The target is a DUF4440 domain-containing protein from Cytophagales, possibly just one domain of it: MKSLLIPYCTLLSFVALAQQAPSKSQQEVQHTIITVFEALSNRDSVSLRNNCTTDVRFYEYGESWTIDTLIHRAIIKNTATDFKRTNKFEFINTTIKGDVAWATYNLTSTITSNGNERVVNWNETVILLRERKQWKLAVLQSTRVGK

The starting binder is a 76-residue minibinder with four helices: SDSNMSPKQFLKQMEKNMKAEQKMLEKMDDDEIKEYFEDAGLDGDEKLKAYKEAKKKGQGPPEMLQAMLDMMENQR

Backbone model:
């Protein structure tokens, strides 16, 4: 039984060493990304603008949106009284080089509106710029992935 | 400030995902395209119109990809 205990302890140590947590710098970048999506879920245009560069671009199949277009379509025109959106992120990679960062992640959104609930999955690619010590979203490209 | 992936690696993976989505959409009729976007929480009529306009103009990933690459490579 003691030989089984040794392999078991080794396996636990290996699993702990295989865990990857984002660095403090990566957490700051990821926090901006999460905050942008929280702003959209809360229909909070002030928070959205504060976390994006002035000329941020949103790319979604066939379109390039400014932040004004995004606010109009996702916040102003979103009149469903039962609207609720929650977002779960799985960050795949976050790369930081000076005042530029880029990241890719899987996003699972649970969306309720007009009496219906649905789950949608995306893979997204973002570029962020650090301005006055704050990470701000500069580009978001979104691709929907499998049903 | 750790770097795990190059700008070109990120953009190549993004482009692969976009091409897969484009191929799926190209097989759909107008009603299917509207439903695809409505399932994602978007306005299906607005997105269908934008999709048709983008196809008509020939707007494509190369211009977006170059802008993103320039941003990633020209920062410090």

The site lies mostly on the target's strands, with the aromatic Tyr59, Tyr61 and Trp102, the aliphatic Ile127 and Val139, and nearby the positively charged Arg73, Lys77, Arg118 and Arg144. All structures here are computed, and the binding outcomes are predictions drawn from them, not measurements. Each mutant is compared with the parent, the best design up to that point.

## Mutant 1

Q: Which way does R76D move the predicted affinity?

A: Nowhere; it stays about level, and the parent is kept. The binder's terminal Arg76 only grazes target Asp99, and Asp76 makes no steady contact. Charge probably matters little at so loose a position.

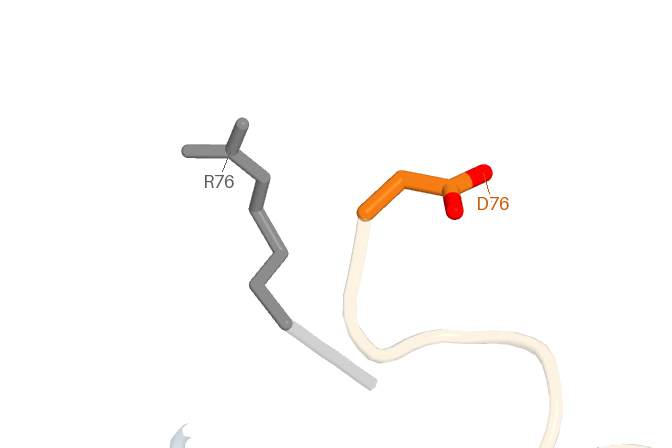
R76D, with no target residue near enough to draw; close-ups show old side chains in gray, new ones in orange and target residues in blue. Here and below, any dashes link polar atoms that lie close in one sampled model; the text goes by what most predictions agree on, which may be fewer bonds.

## Mutant 2

Q: Would you expect G41Y to make a better or a worse binder?

A: Neither; predicted binding is comparable, so the parent stays. Binder Gly41, in a loop, hardly reaches target Arg118. Tyrosine hydrogen-bonds to target Asn78 and rests against Phe83, Ile111, Ser113 and Arg118. These extra contacts bring no clear gain, perhaps because ordering a loop has its own cost.

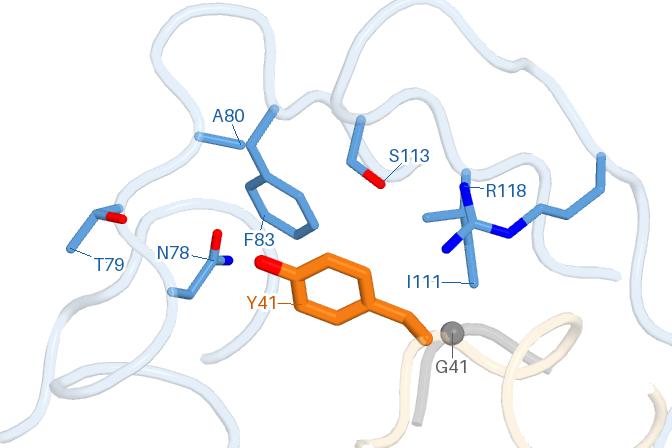
G41Y with target Asn78, Phe83, Ile111, Ser113 and Arg118.

## Mutant 3

Q: True or false: F10M+E21M+A50E is predicted to bind less tightly than the parent.

A: True, by a wide margin, and it is dropped. In the parent, Phe10 lies against target Trp102, Glu21 hydrogen-bonds to the backbone of target Arg144, and Ala50 touches target Glu63. The mutant cannot be placed reliably. The lost ring, the lost hydrogen bond or a new acid beside target Glu63 could each be responsible.

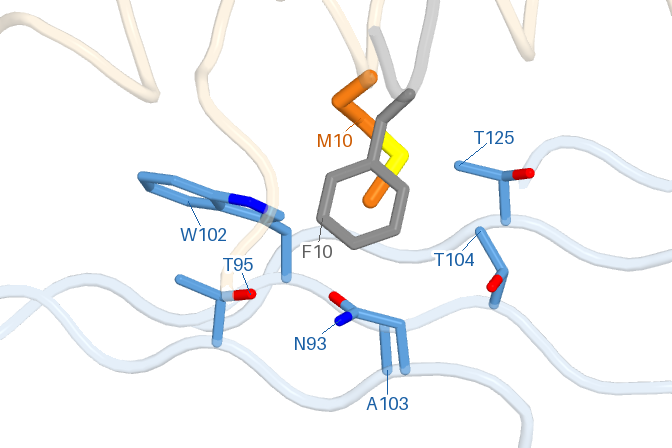
F10M with target Asn93, Trp102 and Thr104.

## Mutant 4

Q: In which direction does computed affinity go with S1D+N17A?

A: It stays roughly put, as does the parent. Binder position 1 has no steady contact either way. In helix 1, Ala17 still touches target Thr143 but loses asparagine's hydrogen bond to target Asn123, which therefore looks dispensable.

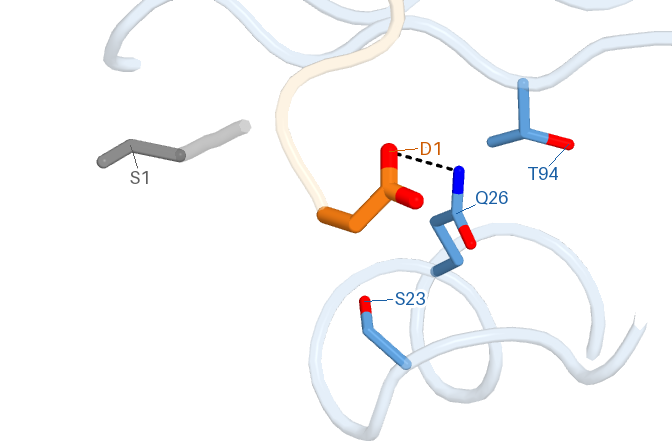
S1D near target Ser23, Gln26 and Thr94, with the old binder laid onto the new pose.

## Mutant 5

Q: Is A40R+E46Q+M71E modelled as a better or a worse binder?

A: A far worse one, and it is discarded. The parent's Ala40 sits against target Trp122, its Glu46 pairs with target Arg73 and Lys77, and its Met71 covers target Ile127 and Val139. No trustworthy pose emerges for the mutant. Crowding, lost salt bridges and a charge on a greasy patch are all plausible causes.

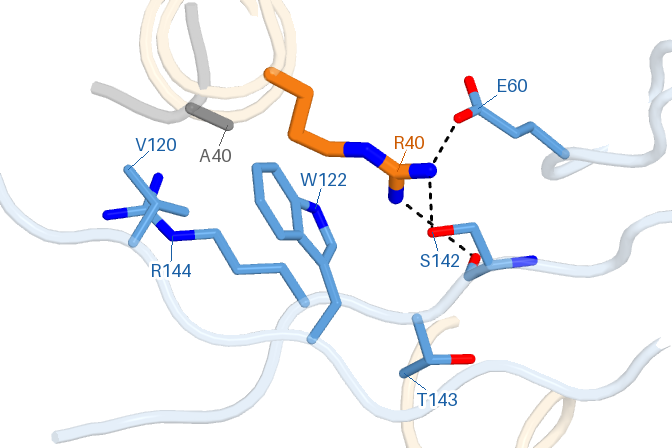
A40R with target Val120, Trp122 and Arg144.

## Mutant 6

Q: True or false: D2N+Q13L+Y36L weakens predicted binding.

A: False; it is predicted to bind more tightly and becomes the parent. Binder Gln13 has no steady contact, whereas Leu13 settles on target Thr104 and Thr125, whose methyl groups suit a nonpolar neighbour. Binder Leu36 keeps tyrosine's contacts with target Arg144 and adds Tyr61, while position 2 remains peripheral. The new packing may explain the gain, but no replacement is tested alone.

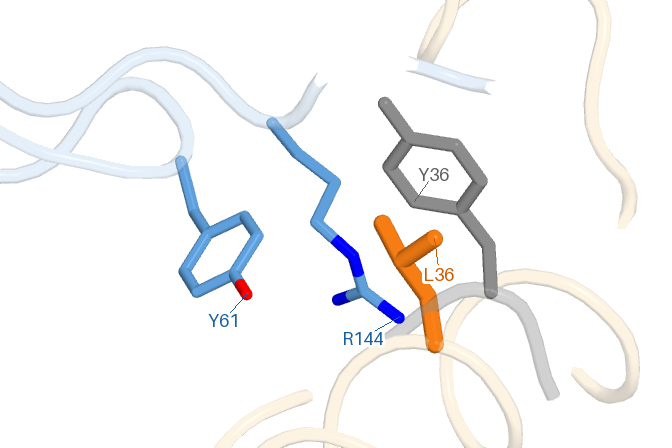
Y36L with target Tyr61 and Arg144.

## Mutant 7

Q: Where does D39F+M64E take the predicted affinity?

A: Steeply downward; the parent stays. Binder Asp39 has a salt bridge with target Arg144 and a backbone hydrogen bond to Arg118; phenylalanine merely leans on Arg118 and Val120. Binder Glu64 adds a hydrogen bond to target Tyr59, but puts a charge where methionine offers nonpolar packing. Binder Glu21 and Leu36 also lose their hydrogen bonds to target Arg144, suggesting that this edge loosens.

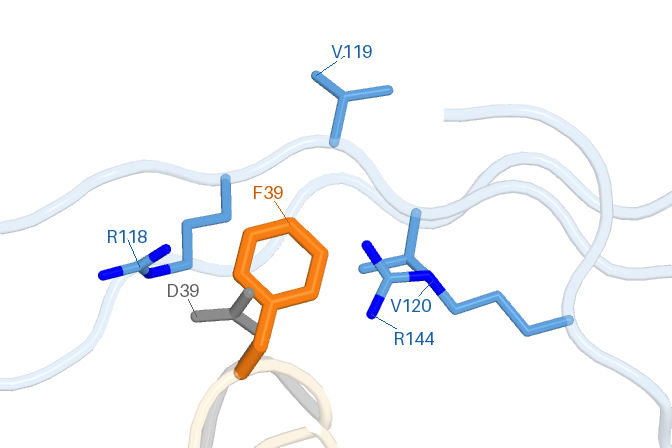
D39F with target Arg118, Val120 and Arg144.

## Mutant 8

Q: Should S6E+P7R+E21D give a better or a worse binder?

A: A much worse one, by prediction, so it is set aside. Binder position 6 still brushes target Trp102, and Arg7 lies on that ring as proline does. Binder Glu21 hydrogen-bonds to the backbone of target Tyr61 and Arg144, and Asp21 reaches neither. Being one carbon shorter is a likely handicap, although the other replacements may contribute.

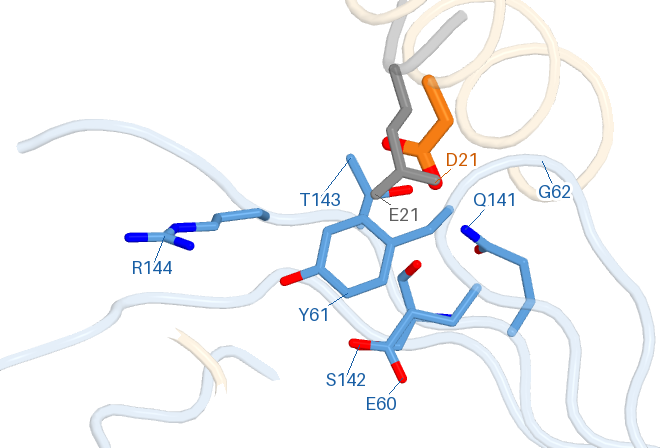
E21D with target Tyr61, Thr143 and Arg144.

## Mutant 9

Q: True or false: M5L+D43L is expected to bind less tightly than the parent.

A: True, and it is not kept. Binder Leu5 preserves methionine's backbone hydrogen bonds to target Thr95 and Trp102 and adds contact with Asn93. Binder Leu43 still touches target Lys77 but cannot form aspartate's salt bridge, and binder Ser3 loses its bond to target Asn93. Either loss might matter.

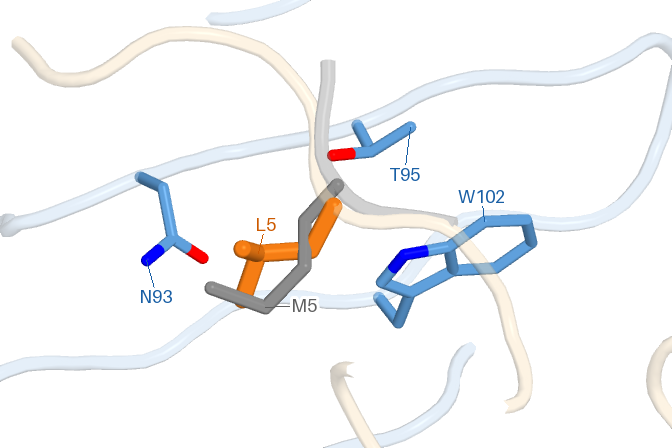
M5L with target Asn93, Thr95 and Trp102.

## Mutant 10

Q: Which way does computed affinity shift with E38K+K47Q?

A: Upward, making this the new parent. Binder Lys47 pairs with target Glu63 but also sits near the like charge of target Arg73. Neutral glutamine hydrogen-bonds to Arg73 instead, plausibly relieving repulsion. Binder position 38 keeps its backbone bond to target Arg118, and its share of the gain is unknown. Binder Asp43 loses its salt bridge here too, so that bridge seems inessential.

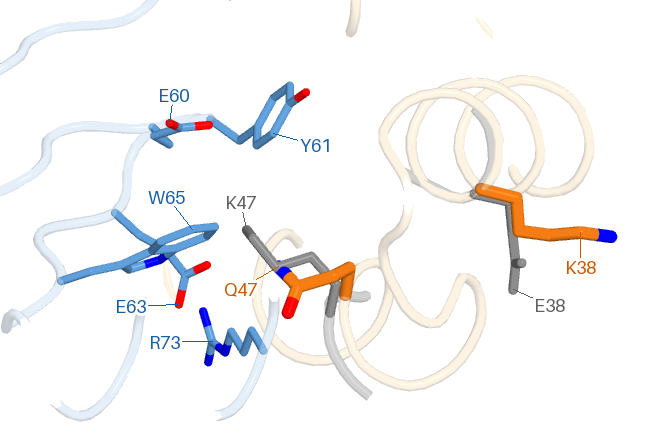
K47Q, from E38K+K47Q, with target Glu63, Trp65 and Arg73.

## Mutant 11

Q: Do the predictions make N2Q+M72I a better or a worse binder?

A: A worse one; the parent stands. Binder position 2 only skims the target either way, and Ile72 in helix 4 meets the same target residues as methionine, Trp102 and Ile127. Branched isoleucine may fit less well, but the contacts offer no clear explanation.

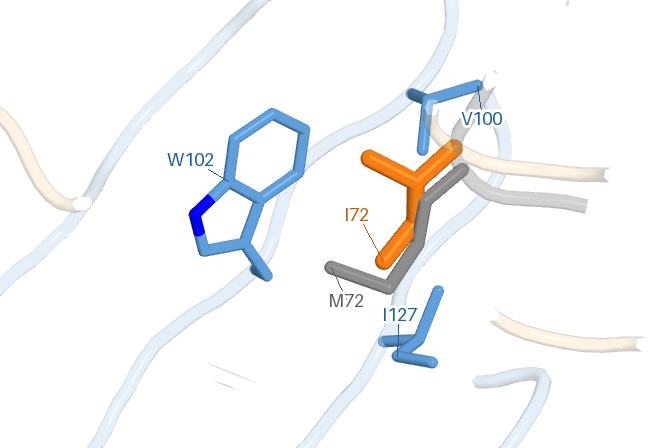
M72I with target Val100, Trp102 and Ile127.

## Mutant 12

Q: True or false: M71L lowers the predicted affinity.

A: True, so methionine stays. Binder Met71 spans target Leu129 and Val139, while leucine touches only Leu129. With just one replacement, the inference is firmer: this patch seems to need methionine's reach and flexibility as well as its nonpolar character.

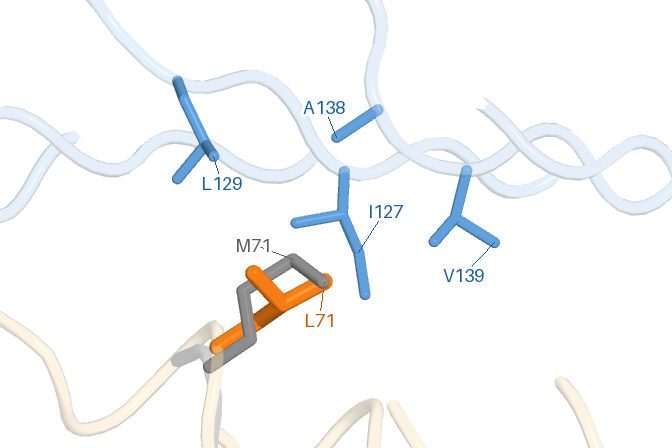
M71L with target Ile127, Leu129 and Val139.

## Mutant 13

Q: How does modelled affinity move with P7W+F10L+L42V?

A: Far downward, and the parent is retained. Binder Trp7 adds contact with target Ile127, but Leu10 loses phenylalanine's hold on target Ala103 and Val126. Binder Leu42 nestles against target Trp65 and Arg73, whereas valine leaves Trp65 and scarcely reaches Arg73. The two smaller side chains may underfill their sites, or the tryptophan may crowd its own.

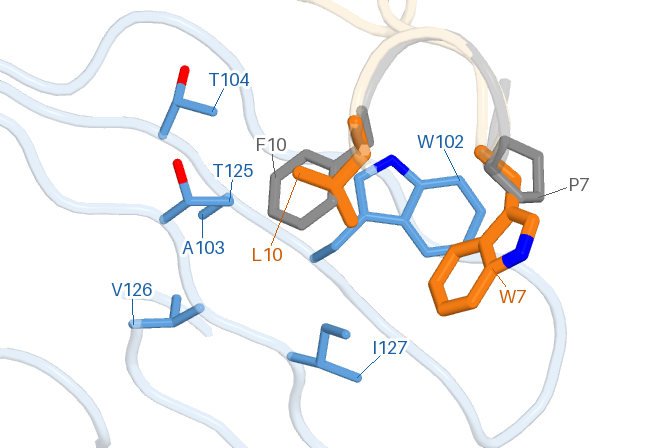
F10L and P7W with target Trp102, Ala103, Val126 and Ile127.

## Mutant 14

Q: Would you expect a better or a worse binder from E46R?

A: A worse one is predicted, and glutamate stays. Binder Glu46, in helix 3, forms a salt bridge with target Lys77. Arginine puts a positive charge beside that lysine, so attraction probably turns into repulsion.

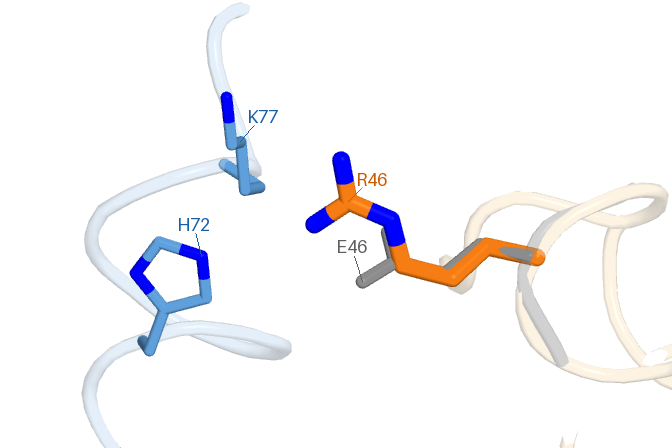
E46R with target His72 and Lys77.

## Mutant 15

Q: True or false: I33L is modelled to bind less tightly than the parent.

A: False; predicted binding tightens, and this becomes the parent. Neither side chain, in helix 2, has a steady target contact, so the effect is presumably indirect. Leucine suits helices better and may adjust the binder's own packing. Elsewhere, binder Asp39 gains a salt bridge with target Arg118, Leu42 reaches target Tyr61, and Met71 reaches target Ile127.

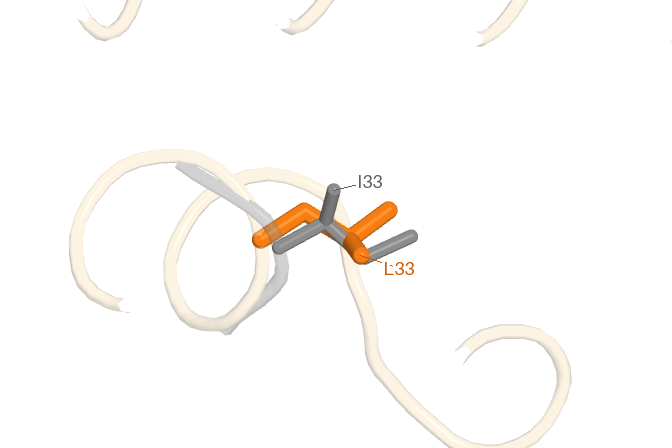
I33L, with no target residue close enough to draw.

## Mutant 16

Q: In which direction does M14T+Q47W send the predicted affinity?

A: Sharply downward; it is dropped. Binder Thr14 trades methionine's packing on target Thr125 for a hydrogen bond. Binder Trp47 lies against target Tyr61, Trp65 and Arg73 but gives up glutamine's hydrogen bonds to Glu63 and Arg73. Binder Leu42 loses both of those aromatic partners, perhaps displaced by the bulky ring. The two replacements cannot be judged separately.

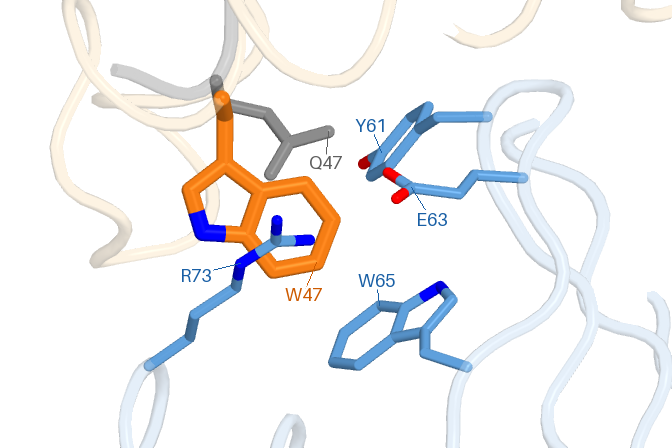
Q47W with target Tyr61, Glu63, Trp65 and Arg73.

## Mutant 17

Q: Is E21W computed to be a better or a worse binder?

A: A far worse one, leaving the parent in place. Binder Glu21 rests on target Thr143 and hydrogen-bonds to the Arg144 backbone; with tryptophan, no dependable pose is found. Together with the methionine and aspartate mutants, this suggests a need for a slender hydrogen-bond acceptor of glutamate's length.

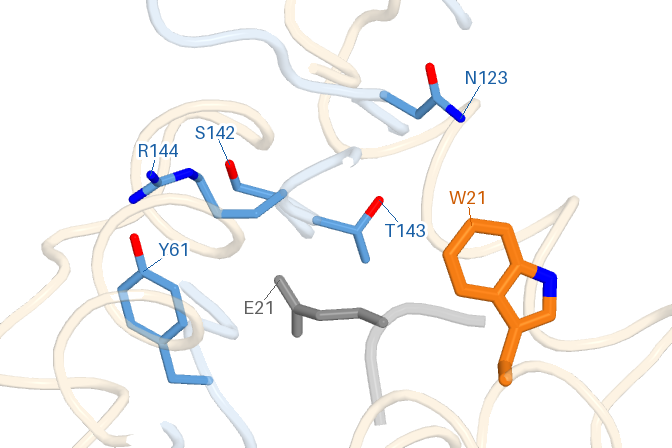
E21W near target Tyr61, Thr143 and Arg144, with the mutant laid onto the parent's pose.

## Mutant 18

Q: True or false: L36Y+A40G+D70K is predicted to bind less tightly than the parent.

A: True, and it is not adopted. Binder Tyr36 keeps leucine's contacts with target Tyr61 and Arg144, and position 70 has no steady contact either way. Binder Gly40 loses alanine's packing on target Trp122 and may loosen helix 2, where Asp39 loses its salt bridge to target Arg118. Glycine is a reasonable suspect, though it is not tested alone.

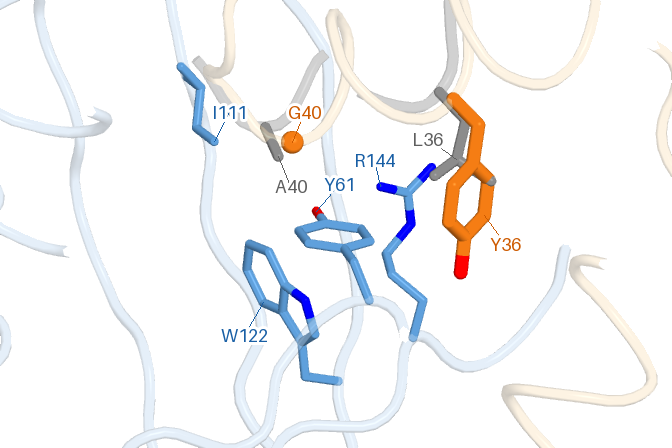
L36Y and A40G with target Tyr61, Trp122 and Arg144.

## What the target wants

The best design is mutant 15, carrying D2N+Q13L+I33L+Y36L+E38K+K47Q: SNSNMSPKQFLKLMEKNMKAEQKMLEKMDDDELKELFKDAGLDGDEQLKAYKEAKKKGQGPPEMLQAMLDMMENQR

It is predicted to bind far better than the starting binder, with a confidently modelled interface.

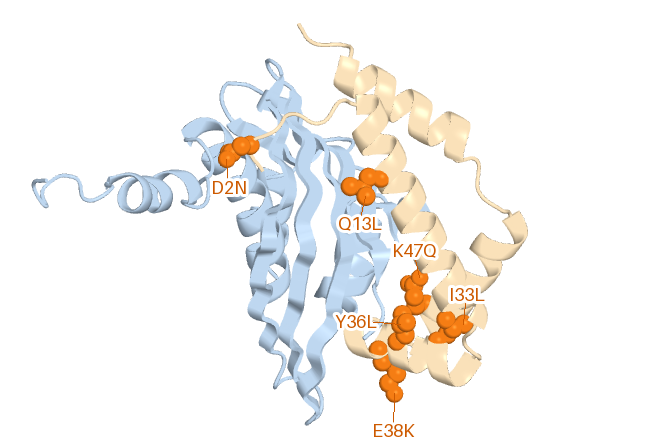
The final complex, with the target in pale blue, the binder in pale orange and the replaced side chains as orange spheres.

The predictions favor nonpolar cover on the target's strands. Binder Phe10, Leu13 and Met14 lie over the area around target Trp102, Thr104 and Thr125, while binder Met64, Met68, Met71 and Met72 cover target Tyr59, Trp102, Ile127, Leu129 and Val139. Binder Leu36, Ala40 and Leu42 meet target Tyr61, Trp122 and Trp65, and binder Leu33 seems to help indirectly.

Around this cover, they favor well-matched polar partners: binder Glu21 for the target's Arg144 backbone, Asp39 for target Arg118, Glu46 for target Lys77, and neutral Gln47 between target Glu63 and Arg73.

Single replacements argue against tryptophan at binder position 21, arginine at 46 and leucine at 71. With less certainty, combined replacements argue against shrinking binder positions 10, 14, 21, 40 and 42, adding bulk at 47, or putting acids at 64 and 71. Extra contacts alone are no assurance of tighter predicted binding.